Side-chain swaps in an antibody Fv against a cell division protein

The binder covers a surface of a cell division protein where helices, strands and loops meet. The helices offer acidic side chains with nonpolar surface between them, the strands present aromatic rings and a proline, and the loops add an exposed valine, an arginine and more acidic groups. The binder is an antibody Fv, and residues are numbered sequentially along each chain shown, not by an antibody convention.

Target sequence: MNKCYLSLEITHWVTSALPFRLSCEFSYDTQDPLAVTLLLDSDGERPVRWIFLRELLTEGMAVRSGEGDVAIWPVFDQDGEPSSFRVLLGSDHTALFEIPAEPVEDWLSRTYAMVPLGTELDGVDWDELVQLAE

Starting design: VH: DVQLQESGPGLVKPSQSLSLTCTVTGYSITKPAVFNWIRQFPGNKLEWMGYILLYGLTRYNPSLKSRISITRDTSKNQFFLQLNSVTTEDTATYYCAIITLVKSYWGQGTLVTVSA VL: DIVLTQSPTIMSVSPGEKVTLTCSASSSVDSISIYWYQQKPGSSPKVWIYSGSNLYSGVPARFSGSGSGTSYSLTISSMEAEDAASYFCLQLFRTPFTFGGGTKLELK

Predicted structure:
């Protein structure tokens, strides 16, 4: 199986007090093994695609992670247990989403079963990739 | 009921490797938290050495570069530190710690002396 | 690397006095990523304040944390003898995670 999907509803925090529900899809493709894709408003007329490192998501489920236009960090319930995580997107870091942790954790574990950590670049044709980048 | 216990040799010779084990009870090392090694030098300065987390993902302090390796054994609920090519400057109390944004659990620490 | 600077290195305070310990970051961090640890001799560091302003379980109400951007502080409203210890700030905003150099708080 070359691809792995998760569909779920997430929260878009338009302001700190204004939540909106949004459909979303995570996808992983073994042909692009370092990356995950987040498709925002996946059931809507104009879905928005974000692509970022799988490791960034994995790290962000445990502590704050971030690179460029993406920041991810966990959120804890009243008992101090992780319940969700937040994703901050955009060059001005103004688009804030909150996503349930457990479904993403389950999906992420399936992606690591398909392509284990540290093996993502095994079998990559580096000569071909260099030629395409020129 | 969360306990961390560091174990390993307290004396290491220069140029050899320092190896420590953190045994964790009451908390699964497969949970989304960071499982850290932190050391405290004489004079009390604290240095974060690195962590291991979900699926074995590691991050290391650049000051330790290729000398450090952190690994784990999920079946024993343990994680490990290896620090290669030690000098007397690596003499410190070594702690293992579980840190989340809202919780912090530390072992009691183990003194490792690097001396000829 | 984000450098956390704590000064002074040693502070002596009379019982009942208000204490303010400072932690300055070399670049801006999110306040939720700032932690304070208390350490007494012979013991491991203990988290005292987490995510900037939250008191850890069992920490007396006379303690508080505040700050934003590059400037953070831990305040004791009225110094008590049991508060004499070393206090360290820690940032979990970006690896490498870094500690401040600490302030040793002594009772006069």
């Amino acid at each position: 199986m070359n691809k792995c999907y998760l569909s779920l509803e997430i929260t878009h925090w338009v302001t700190s007090a204004l939540p909106f529900r949004l459909s979303c899809e995570f996808s992983y493709d073994t042909q692009d093994p370092l990356a995950v894709t987040l498709l925002l408003d996946s059931d809507g007329e104009r879905p928005v695609r974000w692509i970022f490192l799988r490791e960034l998501l994995t790290e962000g489920m445990a502590v704050r992670s971030g690179e460029g236009d993406v920041a991810i960090w966990p959120v804890f319930d009243q008992d101090g247990e992780p319940s969700s995580f937040r994703v901050l997107l955009g060059s001005d870091h103004t688009a804030l989403f909150e996503i349930p942790a457990e479904p993403v954790e389950d999906w992420l574990s399936r992606t690591y079963a398909m392509v284990p950590l540290g093996t993502e670049l095994d079998g990559v044709d580096w000569d071909e990739l260099v030629q395409l980048a020129e | 009921d969360v306990q961390l216990q560091e174990s390993g040799p307290g004396l290491v010779k220069p140029s050899q490797s320092l190896s420590l084990t953190c045994t964790v009870t009451g908390y699964s090392i497969t949970k989304p938290a960071v499982f850290n090694w932190i050391r405290q030098f004489p004079g009390n300065k604290l240095e974060w050495m690195g962590y291991i987390l979900l699926y074995g993902l590691t991050r290391y302090n650049p000051s330790l570069k290729s000398r450090i390796s952190i690994t784990r054994d999920t079946s024993k609920n343990q994680f490990f530190l290896q620090l290669n090519s030690v000098t007397t400057e690596d003499t410190a109390t070594y702690y293992c710690a579980i840190i989340t944004l809202v919780k912090s659990y530390w072992g009691q620490g183990t003194l490792v002396t690097v001396s000829a | 690397d984000i450098v956390l600077t704590q000064s002074p290195t040693i502070m002596s305070v009379s019982p009942g006095e208000k204490v303010t310990l400072t932690c300055s970051a070399s670049s801006s961090v999110d306040s939720i990523s700032i932690y304070w640890y208390q350490q007494k001799p012979g013991s491991s560091p203990k988290v005292w304040i987490y995510s900037g302003s939250n008191l850890y379980s069992g920490v007396p109400a006379r303690f508080s944390g505040s700050g934003s951007g590059t400037s953070y502080s831990l305040t004791i409203s009225s110094m008590e003898a049991e508060d004499a210890a070393s206090y360290f700030c820690l940032q979990l905003f970006r690896t490498p995670f870094t500690f401040g150099g600490g302030t040793k708080l002594e009772l006069k």

The structures and the gains or losses in binding all come from a computer model, and none is measured.

At the start, heavy CDR-H2 lies against target Glu55, Thr58 and Glu59 and reaches Ser109 and Tyr112. CDR-H3 covers target Pro74 and Phe76, CDR-H1 meets Glu81 and Pro82, and the light chain sits by Val63, Arg64 and Trp73. Each trial makes one swap in the baseline, meaning the best design so far. Binder residues are labelled heavy or light.

Trial 1. Light F93Y, in CDR-L3, is about as likely to bind as the starting design, by the model. Light Phe93 rests against target Arg64, and the tyrosine does the same. The ring probably supplies what matters here, a flat face for the long arginine side chain, while the added hydroxyl finds no partner on the target. The baseline keeps phenylalanine.

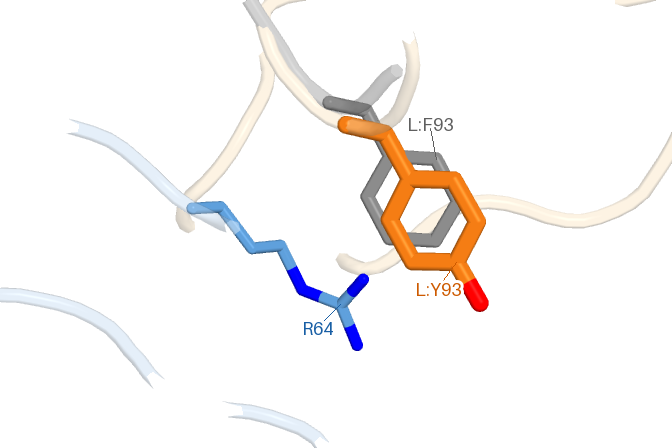
Light F93Y beside target Arg64, with the old side chain in gray, the new one in orange and the target's residues in blue. These views use one predicted model apiece and draw its polar contacts as dashes; the text goes by what most predictions agree on, which may be fewer bonds.

Trial 2. Heavy L53T, in CDR-H2, makes the design far less likely to bind, by the model. Heavy Leu53 lies against target Glu59, but with threonine the model cannot place the binder reliably, so there are no new contacts to read. Threonine puts a branch and a hydroxyl right next to the backbone, and either could disturb the loop, though that is a guess. Leucine stays.

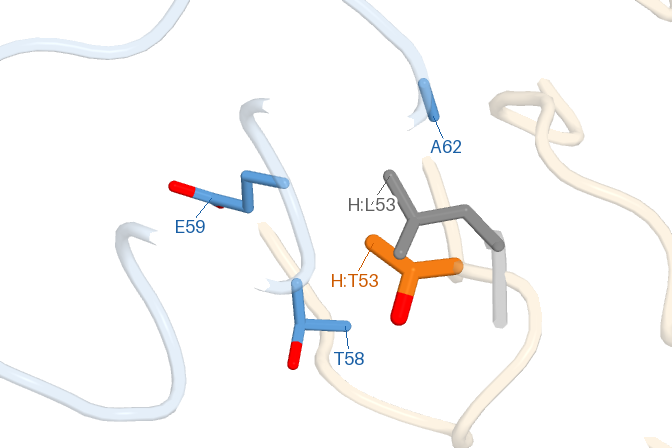
Heavy L53T with target Thr58, Glu59 and Ala62.

Trial 3. With heavy L54D, the next position in CDR-H2, the model finds binding far less likely. Heavy Leu54 leans on target Thr58, and the aspartate variant has no dependable bound arrangement. A likely reason is that the swap trades nonpolar contact for a negative charge, which is costly to bury and unwelcome on an already acidic surface. The swap is dropped.

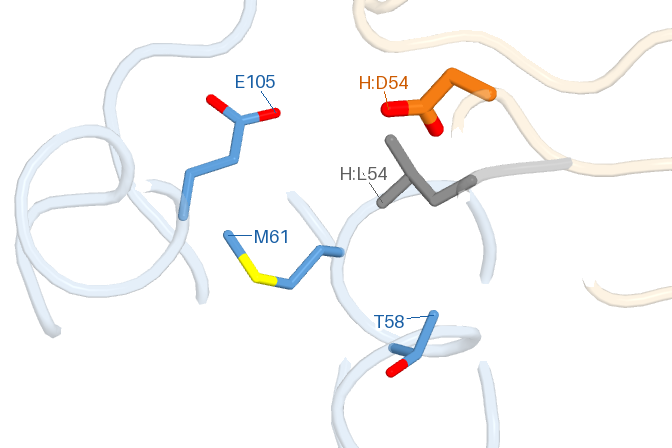
Heavy L54D, with the variant laid onto the earlier design's pose, near target Thr58, Met61 and Glu105.

Trial 4. Heavy T100L, in CDR-H3, is far less likely to bind, by the model. Heavy Thr100 sits against target Phe76, and once it becomes leucine the predicted docking is too uncertain to interpret. A more hydrophobic residue might seem a good partner for an aromatic ring, but leucine may be too long for the space, or the loop may rely on threonine for its shape. The baseline is unchanged.

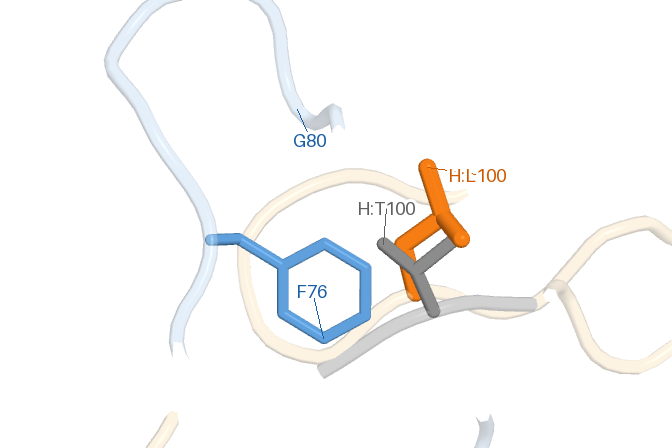
Heavy T100L beside target Phe76 and Gly80.

Trial 5. The model rates heavy Y55A, in CDR-H2, far less likely to bind. Heavy Tyr55 spans target Thr58, Ser109 and Tyr112, all on helices. With only a methyl group left, the binder has no well-defined placement on the target. This suggests that the ring is an anchor, filling a space that alanine cannot reach across. The swap is discarded.

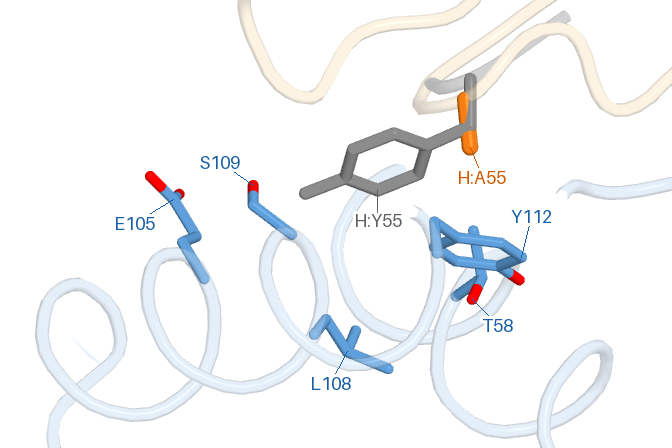
Heavy Y55A among target Thr58, Glu105, Leu108, Ser109 and Tyr112.

Trial 6. Heavy Y55W leaves the modelled likelihood of binding about the same. The tryptophan keeps the tyrosine's contacts with target Thr58, Ser109 and Tyr112, and extends to Glu105 and Leu108. Next door, however, heavy Leu54 loses touch with target Thr58. The site appears to accept a larger aromatic group, with the wider reach perhaps offset by that loss. The starting design remains the baseline.

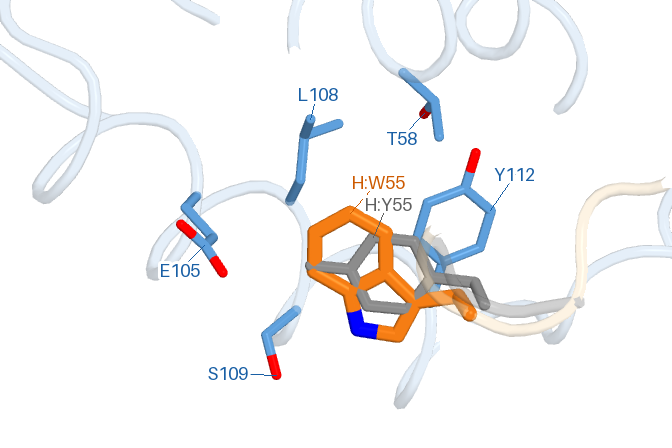
Heavy Y55W with target Thr58, Glu105, Leu108, Ser109 and Tyr112.

Trial 7. Heavy P32K, in CDR-H1, is more likely to bind, by the model. Heavy Pro32 touches only target Pro82. The lysine keeps that contact, lies along Met61 and Glu105, and forms a salt bridge with Glu105. Heavy Leu53 also comes against target Thr58. Lysine plausibly suits the spot because its hydrocarbon stem can cover nonpolar surface while its charged tip reaches an acid that proline cannot. This design becomes the baseline.

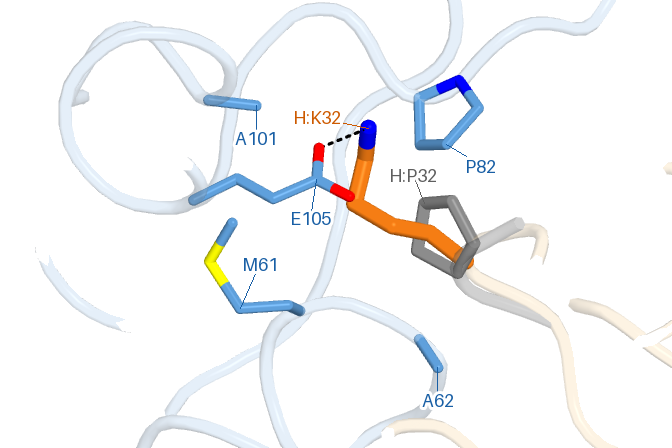
Heavy P32K with target Met61, Ala62, Pro82, Ala101 and Glu105.

Trial 8. Heavy L57K, in CDR-H2, comes out less likely to bind in the model. Heavy Leu57 nestles among target Glu55, Thr58, Glu59 and Leu117. The lysine gains a salt bridge to Glu55 and still touches Glu59 and Leu117, but gives up Thr58. Heavy Tyr51 loses both its hydrogen bond and its packing with target Glu59, and heavy Leu53 leaves Thr58. The new ion pair apparently fails to repay these losses, perhaps because heavy Arg59 already pairs with the same acid. Leucine is kept.

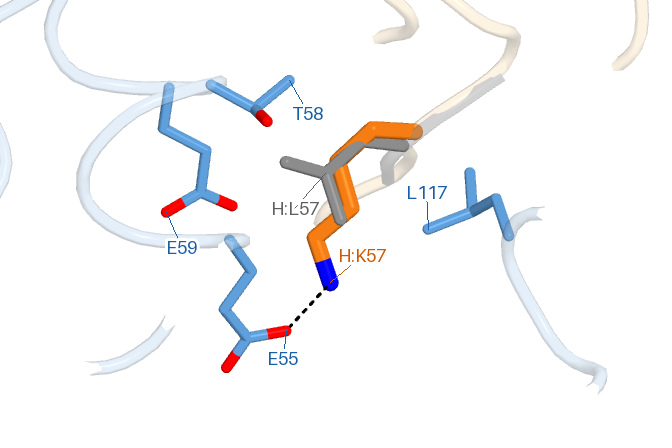
Heavy L57K among target Glu55, Thr58, Glu59 and Leu117.

Trial 9. By the model, light L92F, in CDR-L3, makes binding less likely. Light Leu92 only grazes target Arg64, and the phenylalanine does no more, so the contacts do not explain the decline. The larger ring may crowd neighbours within the antibody. The baseline stands.

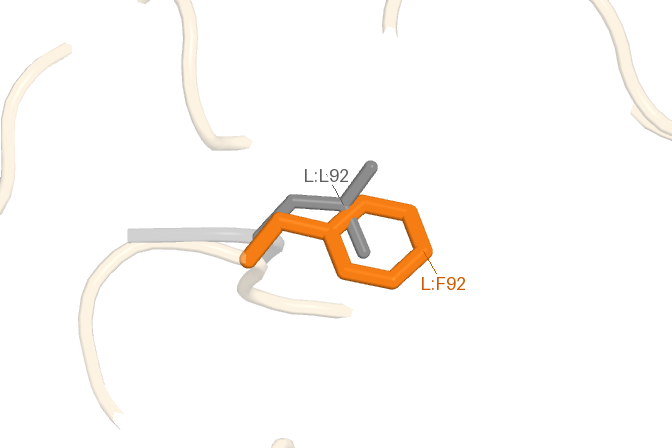
Light L92F, with no target residue close enough to be drawn.

Trial 10. Light F93G is less likely to bind, by the model. In the current baseline, light Phe93 both lies against target Arg64 and makes a backbone hydrogen bond to it. Glycine retains only a marginal contact. Removing the ring takes away packing surface and may loosen the backbone that makes the hydrogen bond. Since tyrosine is tolerated here, an aromatic face seems to be the useful feature. Phenylalanine stays.

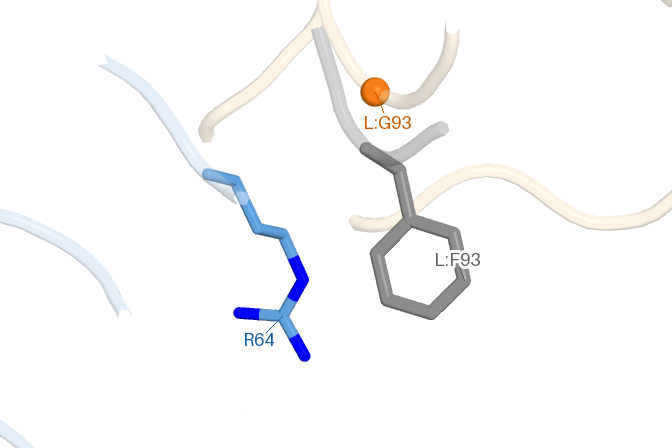
Light F93G beside target Arg64.

Trial 11. Heavy Y55F, in CDR-H2, yields a design that the model finds more likely to bind. The phenylalanine holds on to the tyrosine's partners, target Thr58, Ser109 and Tyr112, and adds Leu108. Its neighbours adjust: heavy Leu54 now meets target Glu105, and heavy Leu53 exchanges Thr58 for Ala62. Losing the hydroxyl probably lets the ring settle against nonpolar surface without burying a polar group. Together with the alanine and tryptophan results, this points to a site that needs a ring but gains nothing overall from a bigger one. The swap joins heavy P32K in the baseline.

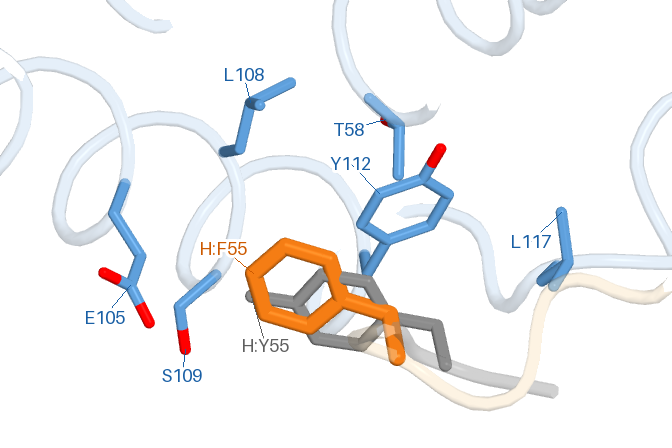
Heavy Y55F with target Thr58, Glu105, Leu108, Ser109, Tyr112 and Leu117.

Trial 12. With heavy L101K, in CDR-H3, the design is less likely to bind, by the model. Heavy Leu101 covers target Pro74 and Phe76, whereas the lysine touches only Phe76 and makes no salt bridge. Other contacts go too: heavy Phe55 with target Thr58, heavy Val102 with target Phe76, and the salt bridge from light Asp30 to target Arg64. An unpaired charge on this hydrophobic patch may shift the whole binder. The swap is not kept.

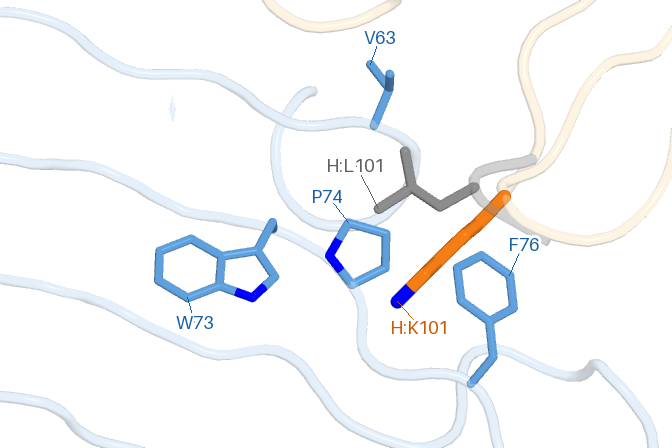
Heavy L101K near target Val63, Trp73, Pro74 and Phe76.

Trial 13. Light S33D, in CDR-L1, is neither more nor less likely to bind to any clear degree, by the model. Light Ser33 hardly reaches target Arg64, while the aspartate presses against it and forms a salt bridge. The baseline already pairs that arginine with light Asp30, so another acid may earn little more than it costs to pull away from water. Serine is retained.

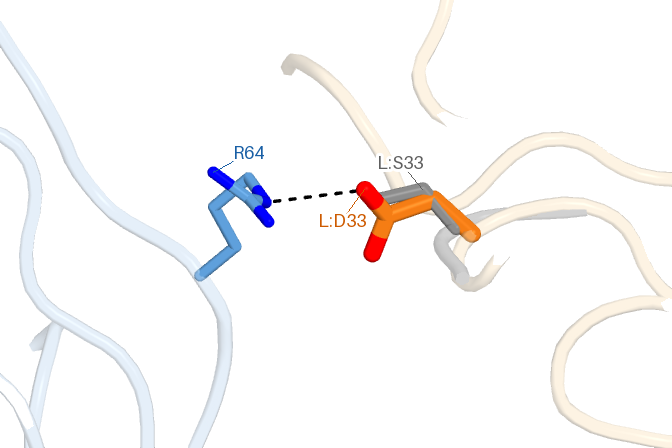
Light S33D beside target Arg64.

Trial 14. Light D30L, also in CDR-L1, lowers the modelled likelihood of binding. Light Asp30 forms a salt bridge with target Arg64, and the leucine merely brushes that residue. The charge pairing is lost with almost no packing in return, which probably accounts for the decline. Read alongside the previous trial, this suggests that the arginine benefits from an acidic partner but has little use for a second. Aspartate stays.

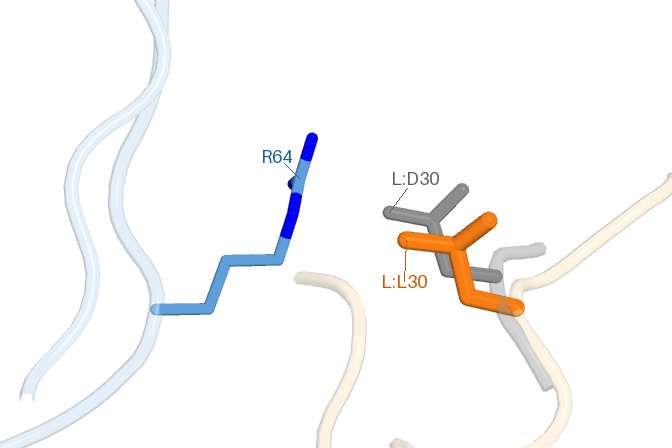
Light D30L beside target Arg64.

Trial 15. Heavy L53A, in CDR-H2, is more likely to bind, by the model. Heavy Leu53 lies against target Glu59 and Ala62, and the alanine makes no lasting contact with the target. Heavy Leu54 also leaves target Thr58, while heavy Leu101 gains contact with target Val63. Removing bulk may let the binder seat better elsewhere, although the contacts give only a partial explanation. The earlier threonine result is then hard to blame on smaller size alone. Its branching or polarity may matter, as may the different baseline in that trial. Alanine is carried forward.

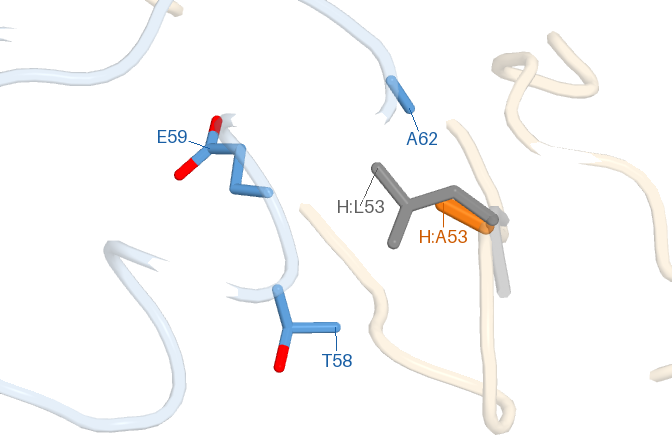
Heavy L53A with target Thr58, Glu59 and Ala62.

Trial 16. Heavy A33Y, in CDR-H1, leaves the design far less likely to bind, by the model. Heavy Ala33 just skims target Ala62. The tyrosine hydrogen-bonds to target Glu81 and the backbone of Gly80, while heavy Tyr27 gains a hydrogen bond to Glu81 and heavy Val102 meets Gly80. Against this, heavy Lys31 loses its salt bridge to target Glu81, heavy Lys32 leaves Met61, and heavy Leu101 leaves Val63. The bulky ring seems to rearrange the interface, buying hydrogen bonds at the expense of more valuable contacts. The baseline keeps alanine.

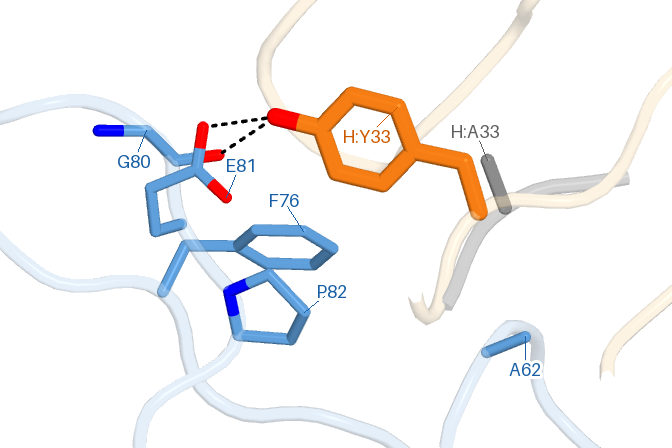
Heavy A33Y with target Ala62, Phe76, Gly80, Glu81 and Pro82.

The best design overall is the baseline from trial 15, carrying heavy P32K, L53A and Y55F with the light chain unchanged. By the model it is far more likely to bind than the starting design, and its interface is predicted with confidence.

Final design: VH: DVQLQESGPGLVKPSQSLSLTCTVTGYSITKKAVFNWIRQFPGNKLEWMGYIALFGLTRYNPSLKSRISITRDTSKNQFFLQLNSVTTEDTATYYCAIITLVKSYWGQGTLVTVSA VL: DIVLTQSPTIMSVSPGEKVTLTCSASSSVDSISIYWYQQKPGSSPKVWIYSGSNLYSGVPARFSGSGSGTSYSLTISSMEAEDAASYFCLQLFRTPFTFGGGTKLELK

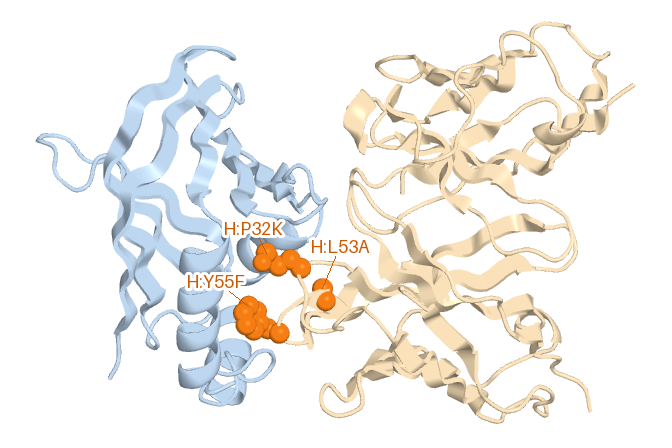
The whole final complex, with the target in pale blue, the binder in pale orange and the side chains that differ from the start as orange spheres.

For this target, the predictions favor nonpolar anchors flanked by well-placed charges. Heavy position 55 needs an aromatic ring against target Leu108, Ser109 and Tyr112, with phenylalanine the best of those tried. Leucine suits heavy 54, heavy 57 beside target Thr58 and Leu117, and heavy 101 over target Val63, Pro74 and Phe76. Compact residues are preferred at heavy 33 and 53, both alanine, and at heavy 100, threonine. Heavy Lys32 reaches target Glu105, while target Arg64 is best served by an acid at light 30 and a ring at light 93. The modelled interface also holds contacts that no trial tests directly: heavy Lys31 and Lys103 with target Glu81, heavy Arg59 with Glu55 and Glu59, heavy Tyr51 with Glu59, and heavy Val34 and light Phe97 with Val63.

The predictions argue against the charges tried in place of the interface leucines, against threonine at heavy 53, and against added bulk at heavy 33, heavy 100 and light 92. A new salt bridge or hydrogen bond is not enough by itself, and the model favors it most where the surrounding contacts survive.